# Designing a minibinder against Enhancer of rudimentary homolog

The target is Enhancer of rudimentary homolog, from Pyroglyphidae.

Target sequence: MAHTIVLFQPGKLETRTYWDFESLNDALEYICHLYELHLKEDNPGLTTITYDISQLFDYLDSLTDLSCLVFQRAANLYAPFPRDWIKEKIFIFLKREASKNSNTNKMQS

Starting binder: QSLFSPEIRAKLDRIRREDPEFADEVERALRHPGPRDLAEARRAGAVLRRAAAAGGDRITISVAEFDAEHLAIIDTMERERAQ

Predicted starting complex, target first:
């Protein structure tokens, strides 16, 4: 468990905000949540939202700032991590989520 | 001694030049456990599943599950930040 602050600025300075999470995984999930909210707002009336991970990454690249501040337990200090690091962790997170859901299906066991 | 790497201090200094109040909030959040922006959604039984479609890189979610999680997150943020 690593305390994580997400710094988020989609546009001009006044759009800057932060969120506070108990873990990196919660932070990564919330970043995906922000993109999914964007898609839902752009596609009203759907019961299912579908996207490619590359589309999520394009969205993250469009933000003026995206970074996170993560507690490093071994070093006992906080360190910053940039957008490309976050994208890599999100890819791992999403693949892990898909694997968990696949494991409940007999066709993939 | 320091909780902050040189890189974090430089980042906070840049933010402070533009928005000192925001920088103070971020530094306070780093020093104290903050709101659990997603934890309440998980506790409320948020079951938003992200499933890979064919090809492995396409993500599918249910809007109903997303809406339930989103409302729980909004309620948590408003309760903890609205003062």

All structures and binding outcomes here are computed predictions, not laboratory measurements.

## Design 1: R58N

Problem: What does R58N do to the starting binder's predicted binding?

Solution: Decline, and a large one. Binder Arg58, on the strand, packs against target Thr50 and forms a salt bridge with target Asp52. Shorter, neutral asparagine cannot keep that bridge, which may explain why no reliable complex emerges. The starting binder remains the working design, our best so far.

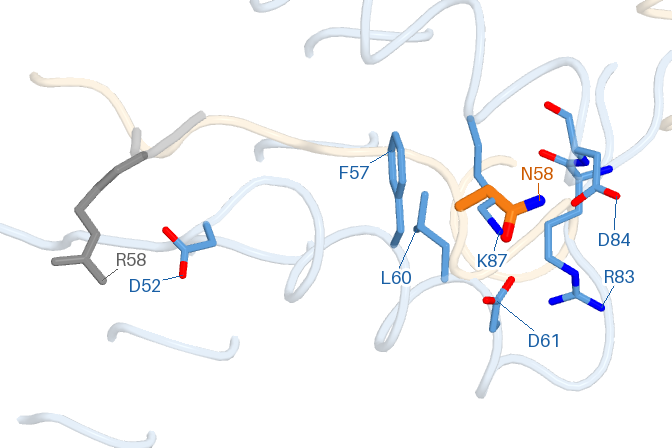
R58N overlaid on the earlier pose, with the old side chain gray, the new one orange, and target residues, including Asp52, blue. Dashes in these pictures mark polar contacts in a single prediction; a bond that most other predictions lack is treated as absent in the text.

## Design 2: E18R

Problem: Does E18R make the association less stable?

Solution: Yes, it is predicted to be much less stable. Binder Glu18, in the first helix, touches target Leu13 and pairs with target Arg16. Reversing its charge plausibly turns attraction into repulsion.

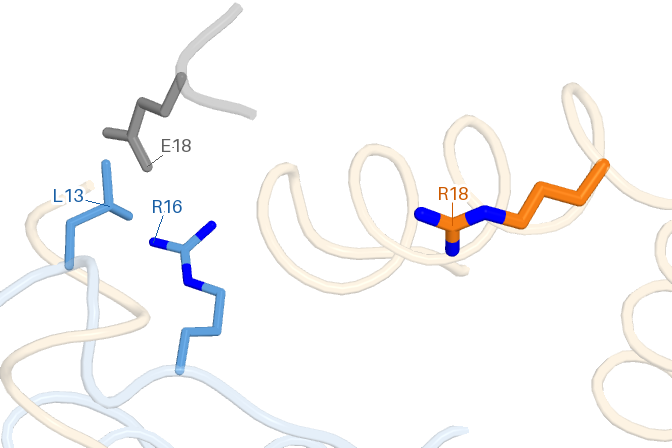
E18R overlaid on the earlier pose, with target Leu13 and Arg16.

## Design 3: R49I

Problem: Does R49I favour binding or disfavour it?

Solution: It strongly disfavours predicted binding. Binder Arg49, in a loop, only grazes target Asn101, so its contacts do not explain the loss.

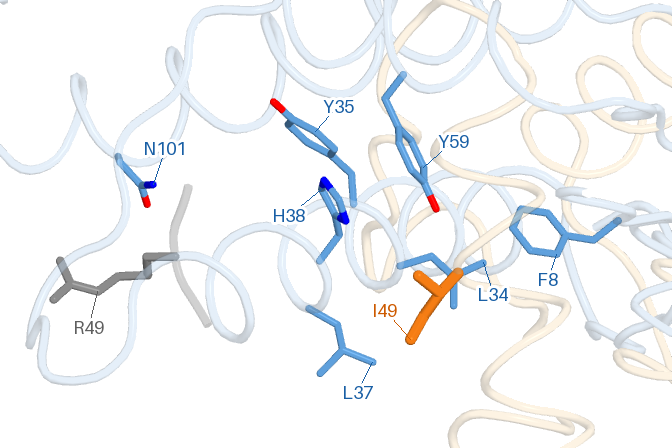
R49I overlaid on the earlier pose, with target Leu37, His38 and Asn101.

## Design 4: S62K

Problem: Is the S62K variant a poorer binder than the working design?

Solution: Yes, it is predicted to be far poorer. Binder Ser62, on the strand, hardly reaches target Thr47. Lysine adds length and charge, but so faint a contact leaves the cause unclear.

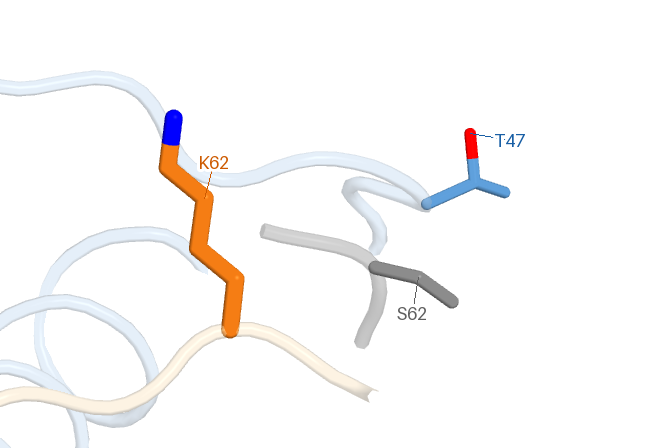
S62K overlaid on the earlier pose, with target Thr47.

## Design 5: I61E

Problem: With I61E, is binding tightened or loosened?

Solution: Greatly loosened, the prediction suggests. Binder Ile61, on the strand, packs against target Glu36 and Ile49 and shares a backbone hydrogen bond with the latter. Glutamate probably sacrifices nonpolar packing while bringing two negative charges together.

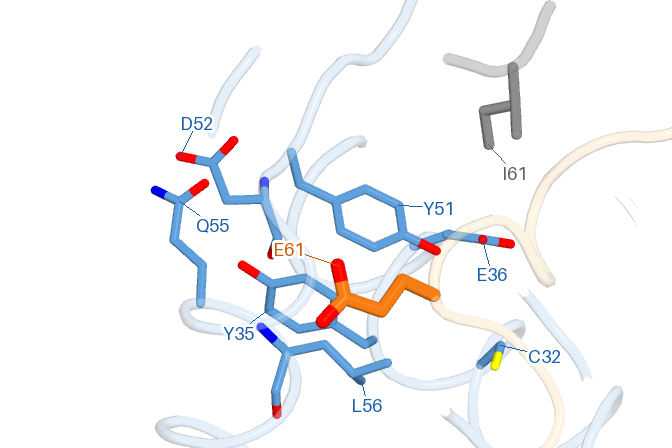
I61E overlaid on the earlier pose, with target Glu36 and Tyr51.

## Design 6: I59M

Problem: What verdict describes the binding consequence of I59M?

Solution: None: predicted binding is about the same. On the binder's strand, Met59 keeps isoleucine's backbone hydrogen bond and packing with target Tyr51, and touches target Asp52 instead of Ile53. Elsewhere, binder Asp57 loses its salt bridge to target Lys95. Another hydrophobic side chain seems acceptable here, but the mutation is not carried forward.

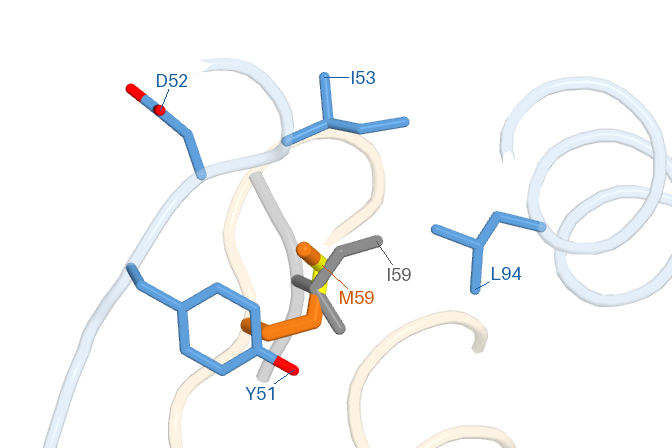
I59M, with target Tyr51, Asp52, Ile53 and Leu94.

## Design 7: G56L

Problem: Is the association less stable with G56L?

Solution: Yes, computed stability falls sharply. Binder Gly56, in a loop, hydrogen-bonds through its backbone to target Lys95. Glycine allows bends that leucine resists, so the loop may lose the shape this bond needs.

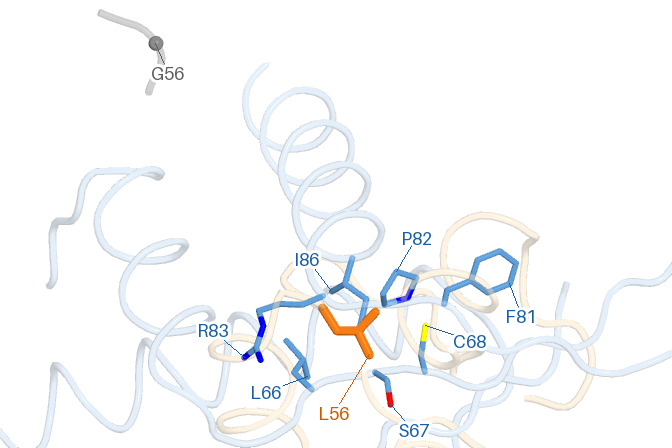
G56L overlaid on the earlier pose, with target Cys68, Phe81 and Arg83.

## Design 8: R36M

Problem: Is binding favoured or disfavoured by R36M?

Solution: Heavily disfavoured, in the prediction. Binder Arg36, in the third helix, lies against target Glu22. They form no salt bridge, but neutral methionine may forfeit a looser attraction to that acidic side chain.

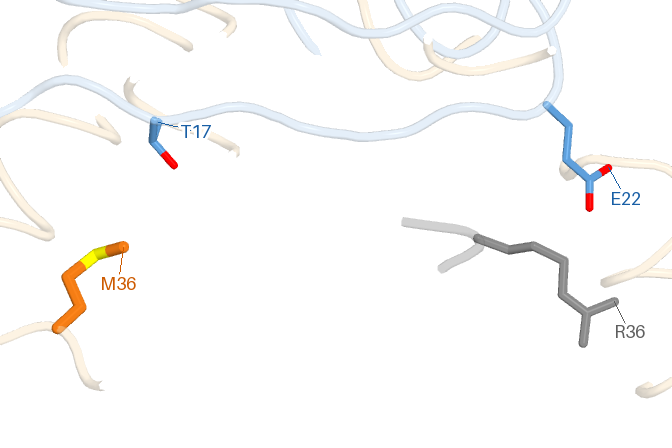
R36M overlaid on the earlier pose, with target Thr17 and Glu22.

## Design 9: F66I

Problem: Does F66I give a poorer binder than the working design?

Solution: Yes, a poorer one is predicted. Binder Phe66, in the fourth helix, rests against target His33, Glu36, Leu37 and Lys40. Isoleucine probably covers this helical surface less well than a flat ring, though the variant's placement is uncertain.

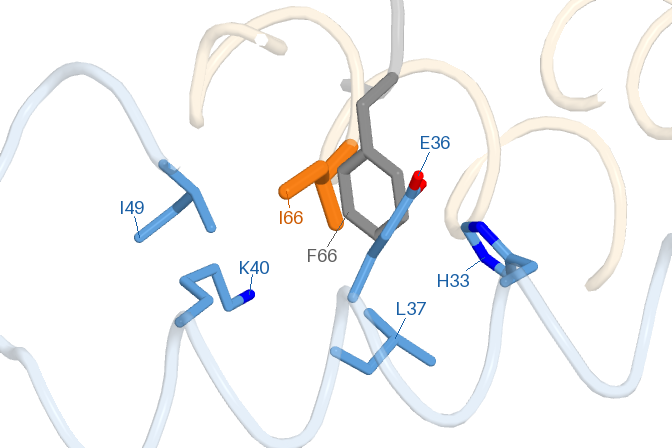
F66I, with target His33, Glu36, Leu37 and Lys40.

## Design 10: E18M

Problem: Does E18M tighten binding or loosen it?

Solution: It loosens modelled binding greatly. Methionine at binder position 18 might still touch target Leu13, but cannot form the salt bridge to target Arg16. Since neutral and positive replacements both suffer, losing the negative charge looks a better explanation than repulsion alone.

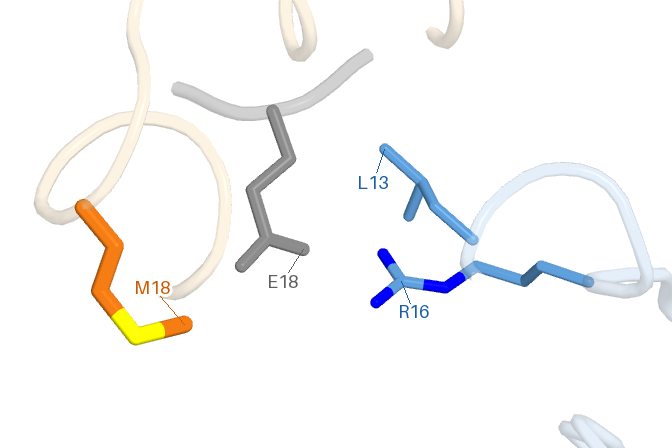
E18M overlaid on the earlier pose, with target Leu13 and Arg16.

## Design 11: L30F

Problem: What follows for binding from L30F?

Solution: Decline, predicted to be steep. Binder Leu30, in the second helix, nestles against target Ile5, Leu69 and Tyr78, with a backbone hydrogen bond to the last. Phenylalanine is also hydrophobic, but may be too bulky there.

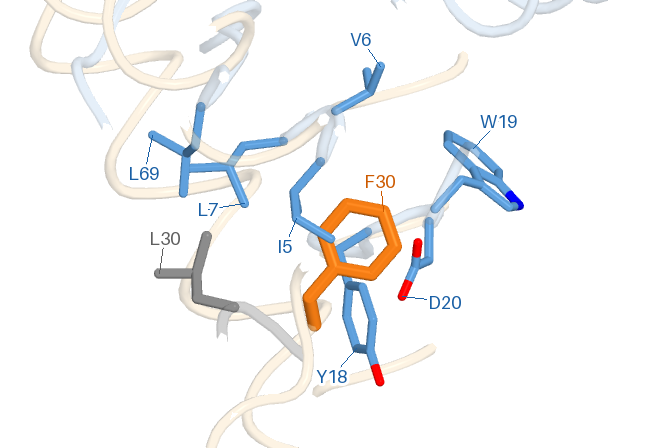
L30F overlaid on the earlier pose, with target Ile5, Leu7 and Leu69.

## Design 12: D67L

Problem: Does D67L destabilise the association?

Solution: Yes, the modelled association is far less stable. Binder Asp67, in the fourth helix, forms a salt bridge with target Lys40. Leucine offers that lysine no countercharge, a likely reason for the loss.

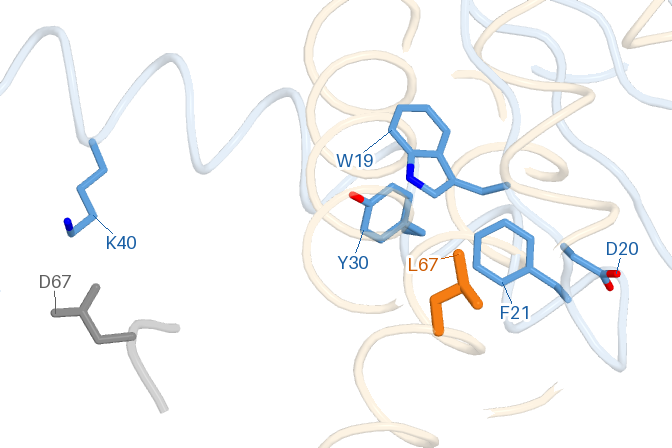
D67L overlaid on the earlier pose, with target Tyr30 and Lys40.

## Design 13: I61Y

Problem: Does I61Y favour binding or disfavour it?

Solution: It strongly favours predicted binding. Binder Tyr61 keeps isoleucine's packing against target Glu36 and Ile49, and the backbone bond to Ile49. It adds packing against target Tyr51 and a hydrogen bond to the backbone of target Glu36. A ring with a polar tip seems to tie the target's strand and helix to the binder.

The binder also shifts, which may contribute. Its Pro33 gains a backbone hydrogen bond to target Tyr30 and packing against Leu37, and its Pro35 meets target Trp19, while its Leu3 and Ser5 lose their hydrogen bonds to target Tyr78. The working design now carries I61Y.

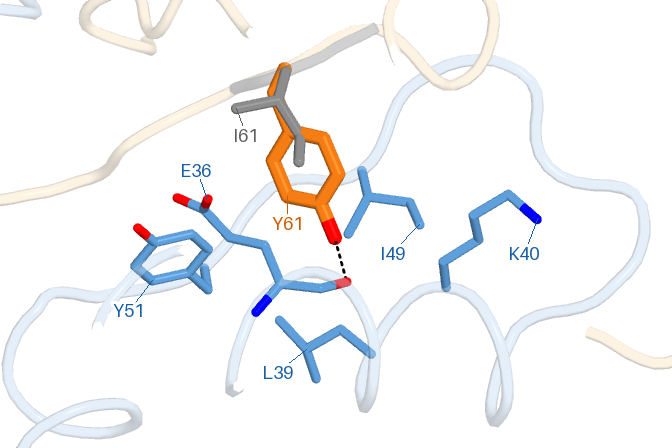
I61Y, with target Glu36, Ile49 and Tyr51.

## Design 14: R58F

Problem: Is the R58F variant a poorer binder than the new working design?

Solution: Yes, much poorer by prediction. Binder Arg58 packs against target Thr50 and Asp52, still bridging to the aspartate. Phenylalanine supplies bulk but, like asparagine, no charge, which suggests the salt bridge matters.

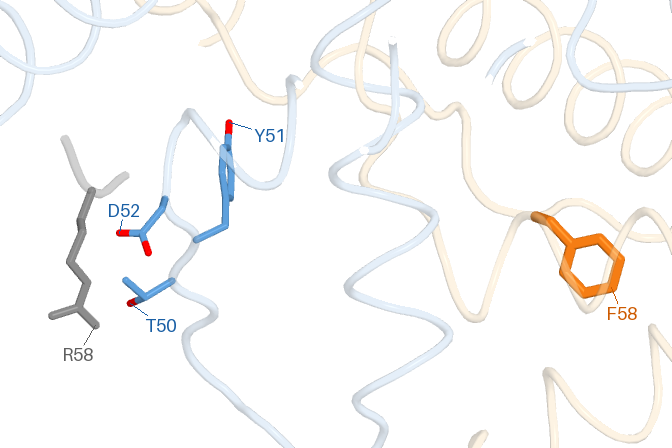
R58F overlaid on the earlier pose, with target Thr50, Tyr51 and Asp52.

## Design 15: T60S

Problem: With T60S, is binding tightened or loosened?

Solution: Greatly loosened, as modelled. Binder Thr60 hydrogen-bonds to target Thr50 and the backbone of target Ile49, and also packs against Thr50. Serine keeps the hydroxyl, so the missing methyl group may matter, for packing or for holding the strand's shape.

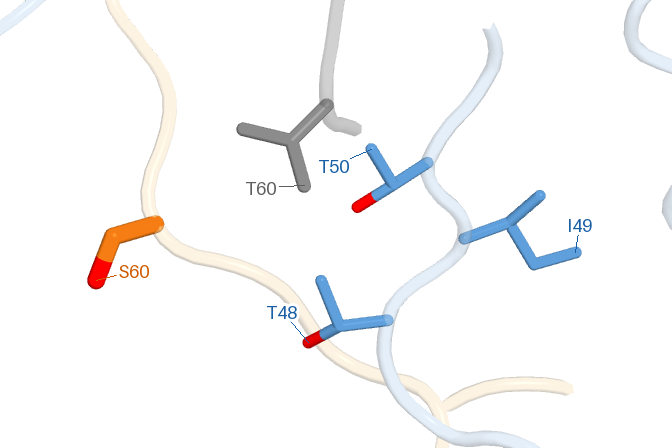
T60S overlaid on the earlier pose, with target Thr48, Ile49 and Thr50.

## Design 16: R31Y

Problem: Which verdict sums up the effect of R31Y on binding?

Solution: Decline, and the predicted drop is large. Binder Arg31, in the second helix, only brushes target Leu37 and Glu41. Tyrosine might lose a distant attraction to the glutamate, but these contacts do not settle the matter.

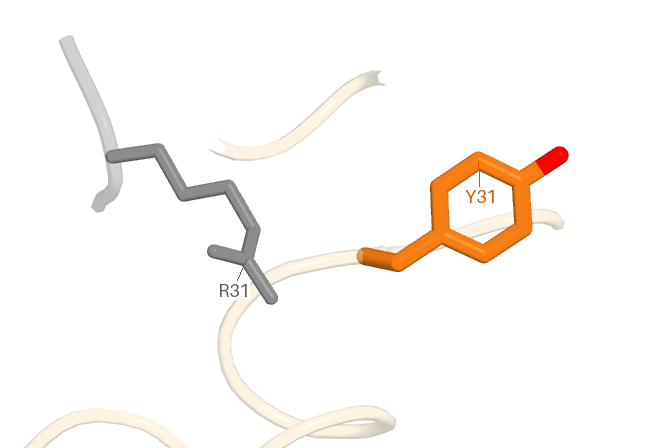
R31Y overlaid on the earlier pose, with no target residue near enough to draw.

## Design 17: Y61G

Problem: Does Y61G make the association less stable?

Solution: Yes, far less stable in the prediction. Glycine removes the binder side chain that reaches target Glu36, Ile49 and Tyr51, and no dependable arrangement is found. Taken with glutamate and isoleucine, this suggests the site rewards a large, uncharged side chain.

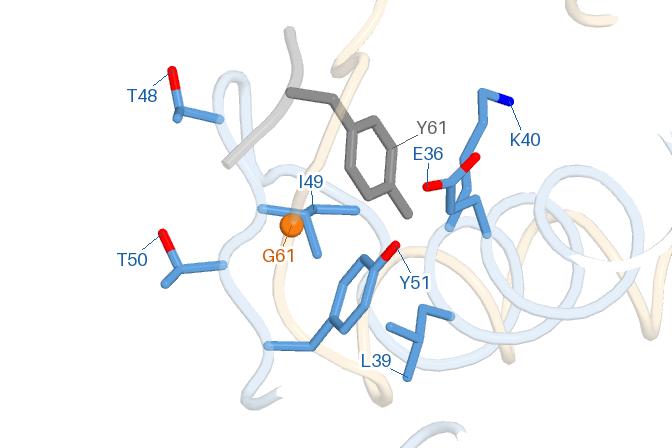
Y61G overlaid on the earlier pose, with target Glu36, Ile49 and Tyr51.

## Design 18: G34S

Problem: Is binding favoured or disfavoured by G34S?

Solution: Strongly favoured, by prediction. Binder Gly34, in a loop, only skims target Tyr30, and serine does likewise, so direct contacts do not explain the gain. Serine may steady the loop between binder Pro33 and Pro35. G34S joins the working design.

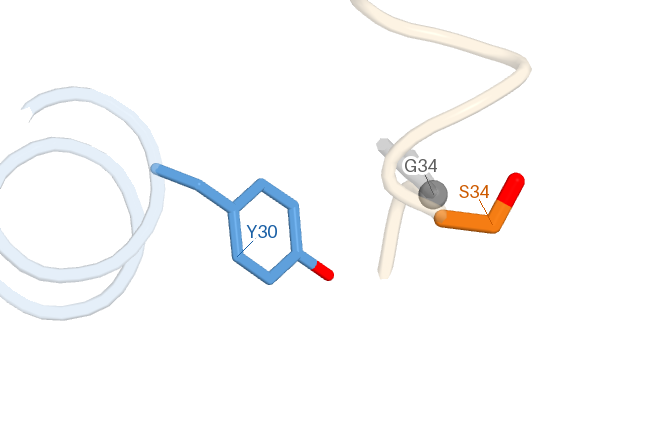
G34S, with target Tyr30.

## What this target wants from a binder

The best design overall is G34S+I61Y, with a confidently modelled interface and far better predicted binding than the start.

Final sequence: QSLFSPEIRAKLDRIRREDPEFADEVERALRHPSPRDLAEARRAGAVLRRAAAAGGDRITYSVAEFDAEHLAIIDTMERERAQ

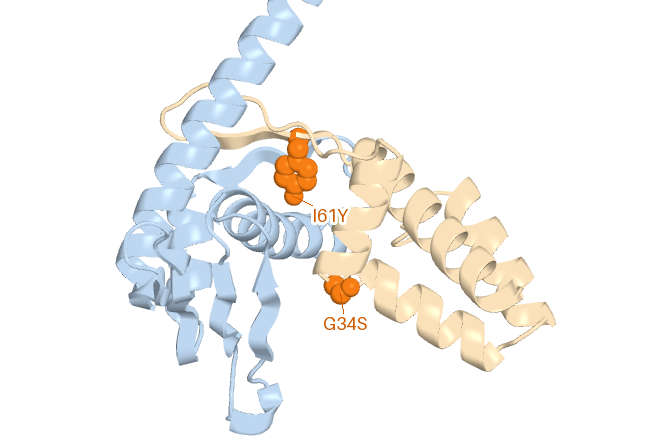
The final complex, with the target pale blue, the binder pale orange and the G34S+I61Y side chains as orange spheres.

The predictions favour backbone pairing of binder residues 57 to 63 with target residues 47 to 53. Along this stretch of binder, they prefer a positive Arg58 facing target Asp52, hydrophobic isoleucine or methionine at 59, threonine at 60, and tyrosine at 61 spanning target Glu36, Ile49 and Tyr51.

Against the target's helix, they favour an aromatic binder Phe66 and serine over glycine at binder position 34. In the final model, binder Arg31 also pairs with target Glu41, and binder Arg42 and Arg50 with target Glu29, although the last two arginines are untested.

The predictions argue against removing salt-bridge charges, trimming binder Thr60 or Tyr61, placing an acid beside target Glu36, or enlarging binder Leu30, Gly56 or Ser62, though those three are tested only before the binder shifts. They also favour keeping binder Arg31 and Arg49: a faint contact does not make a position free to change.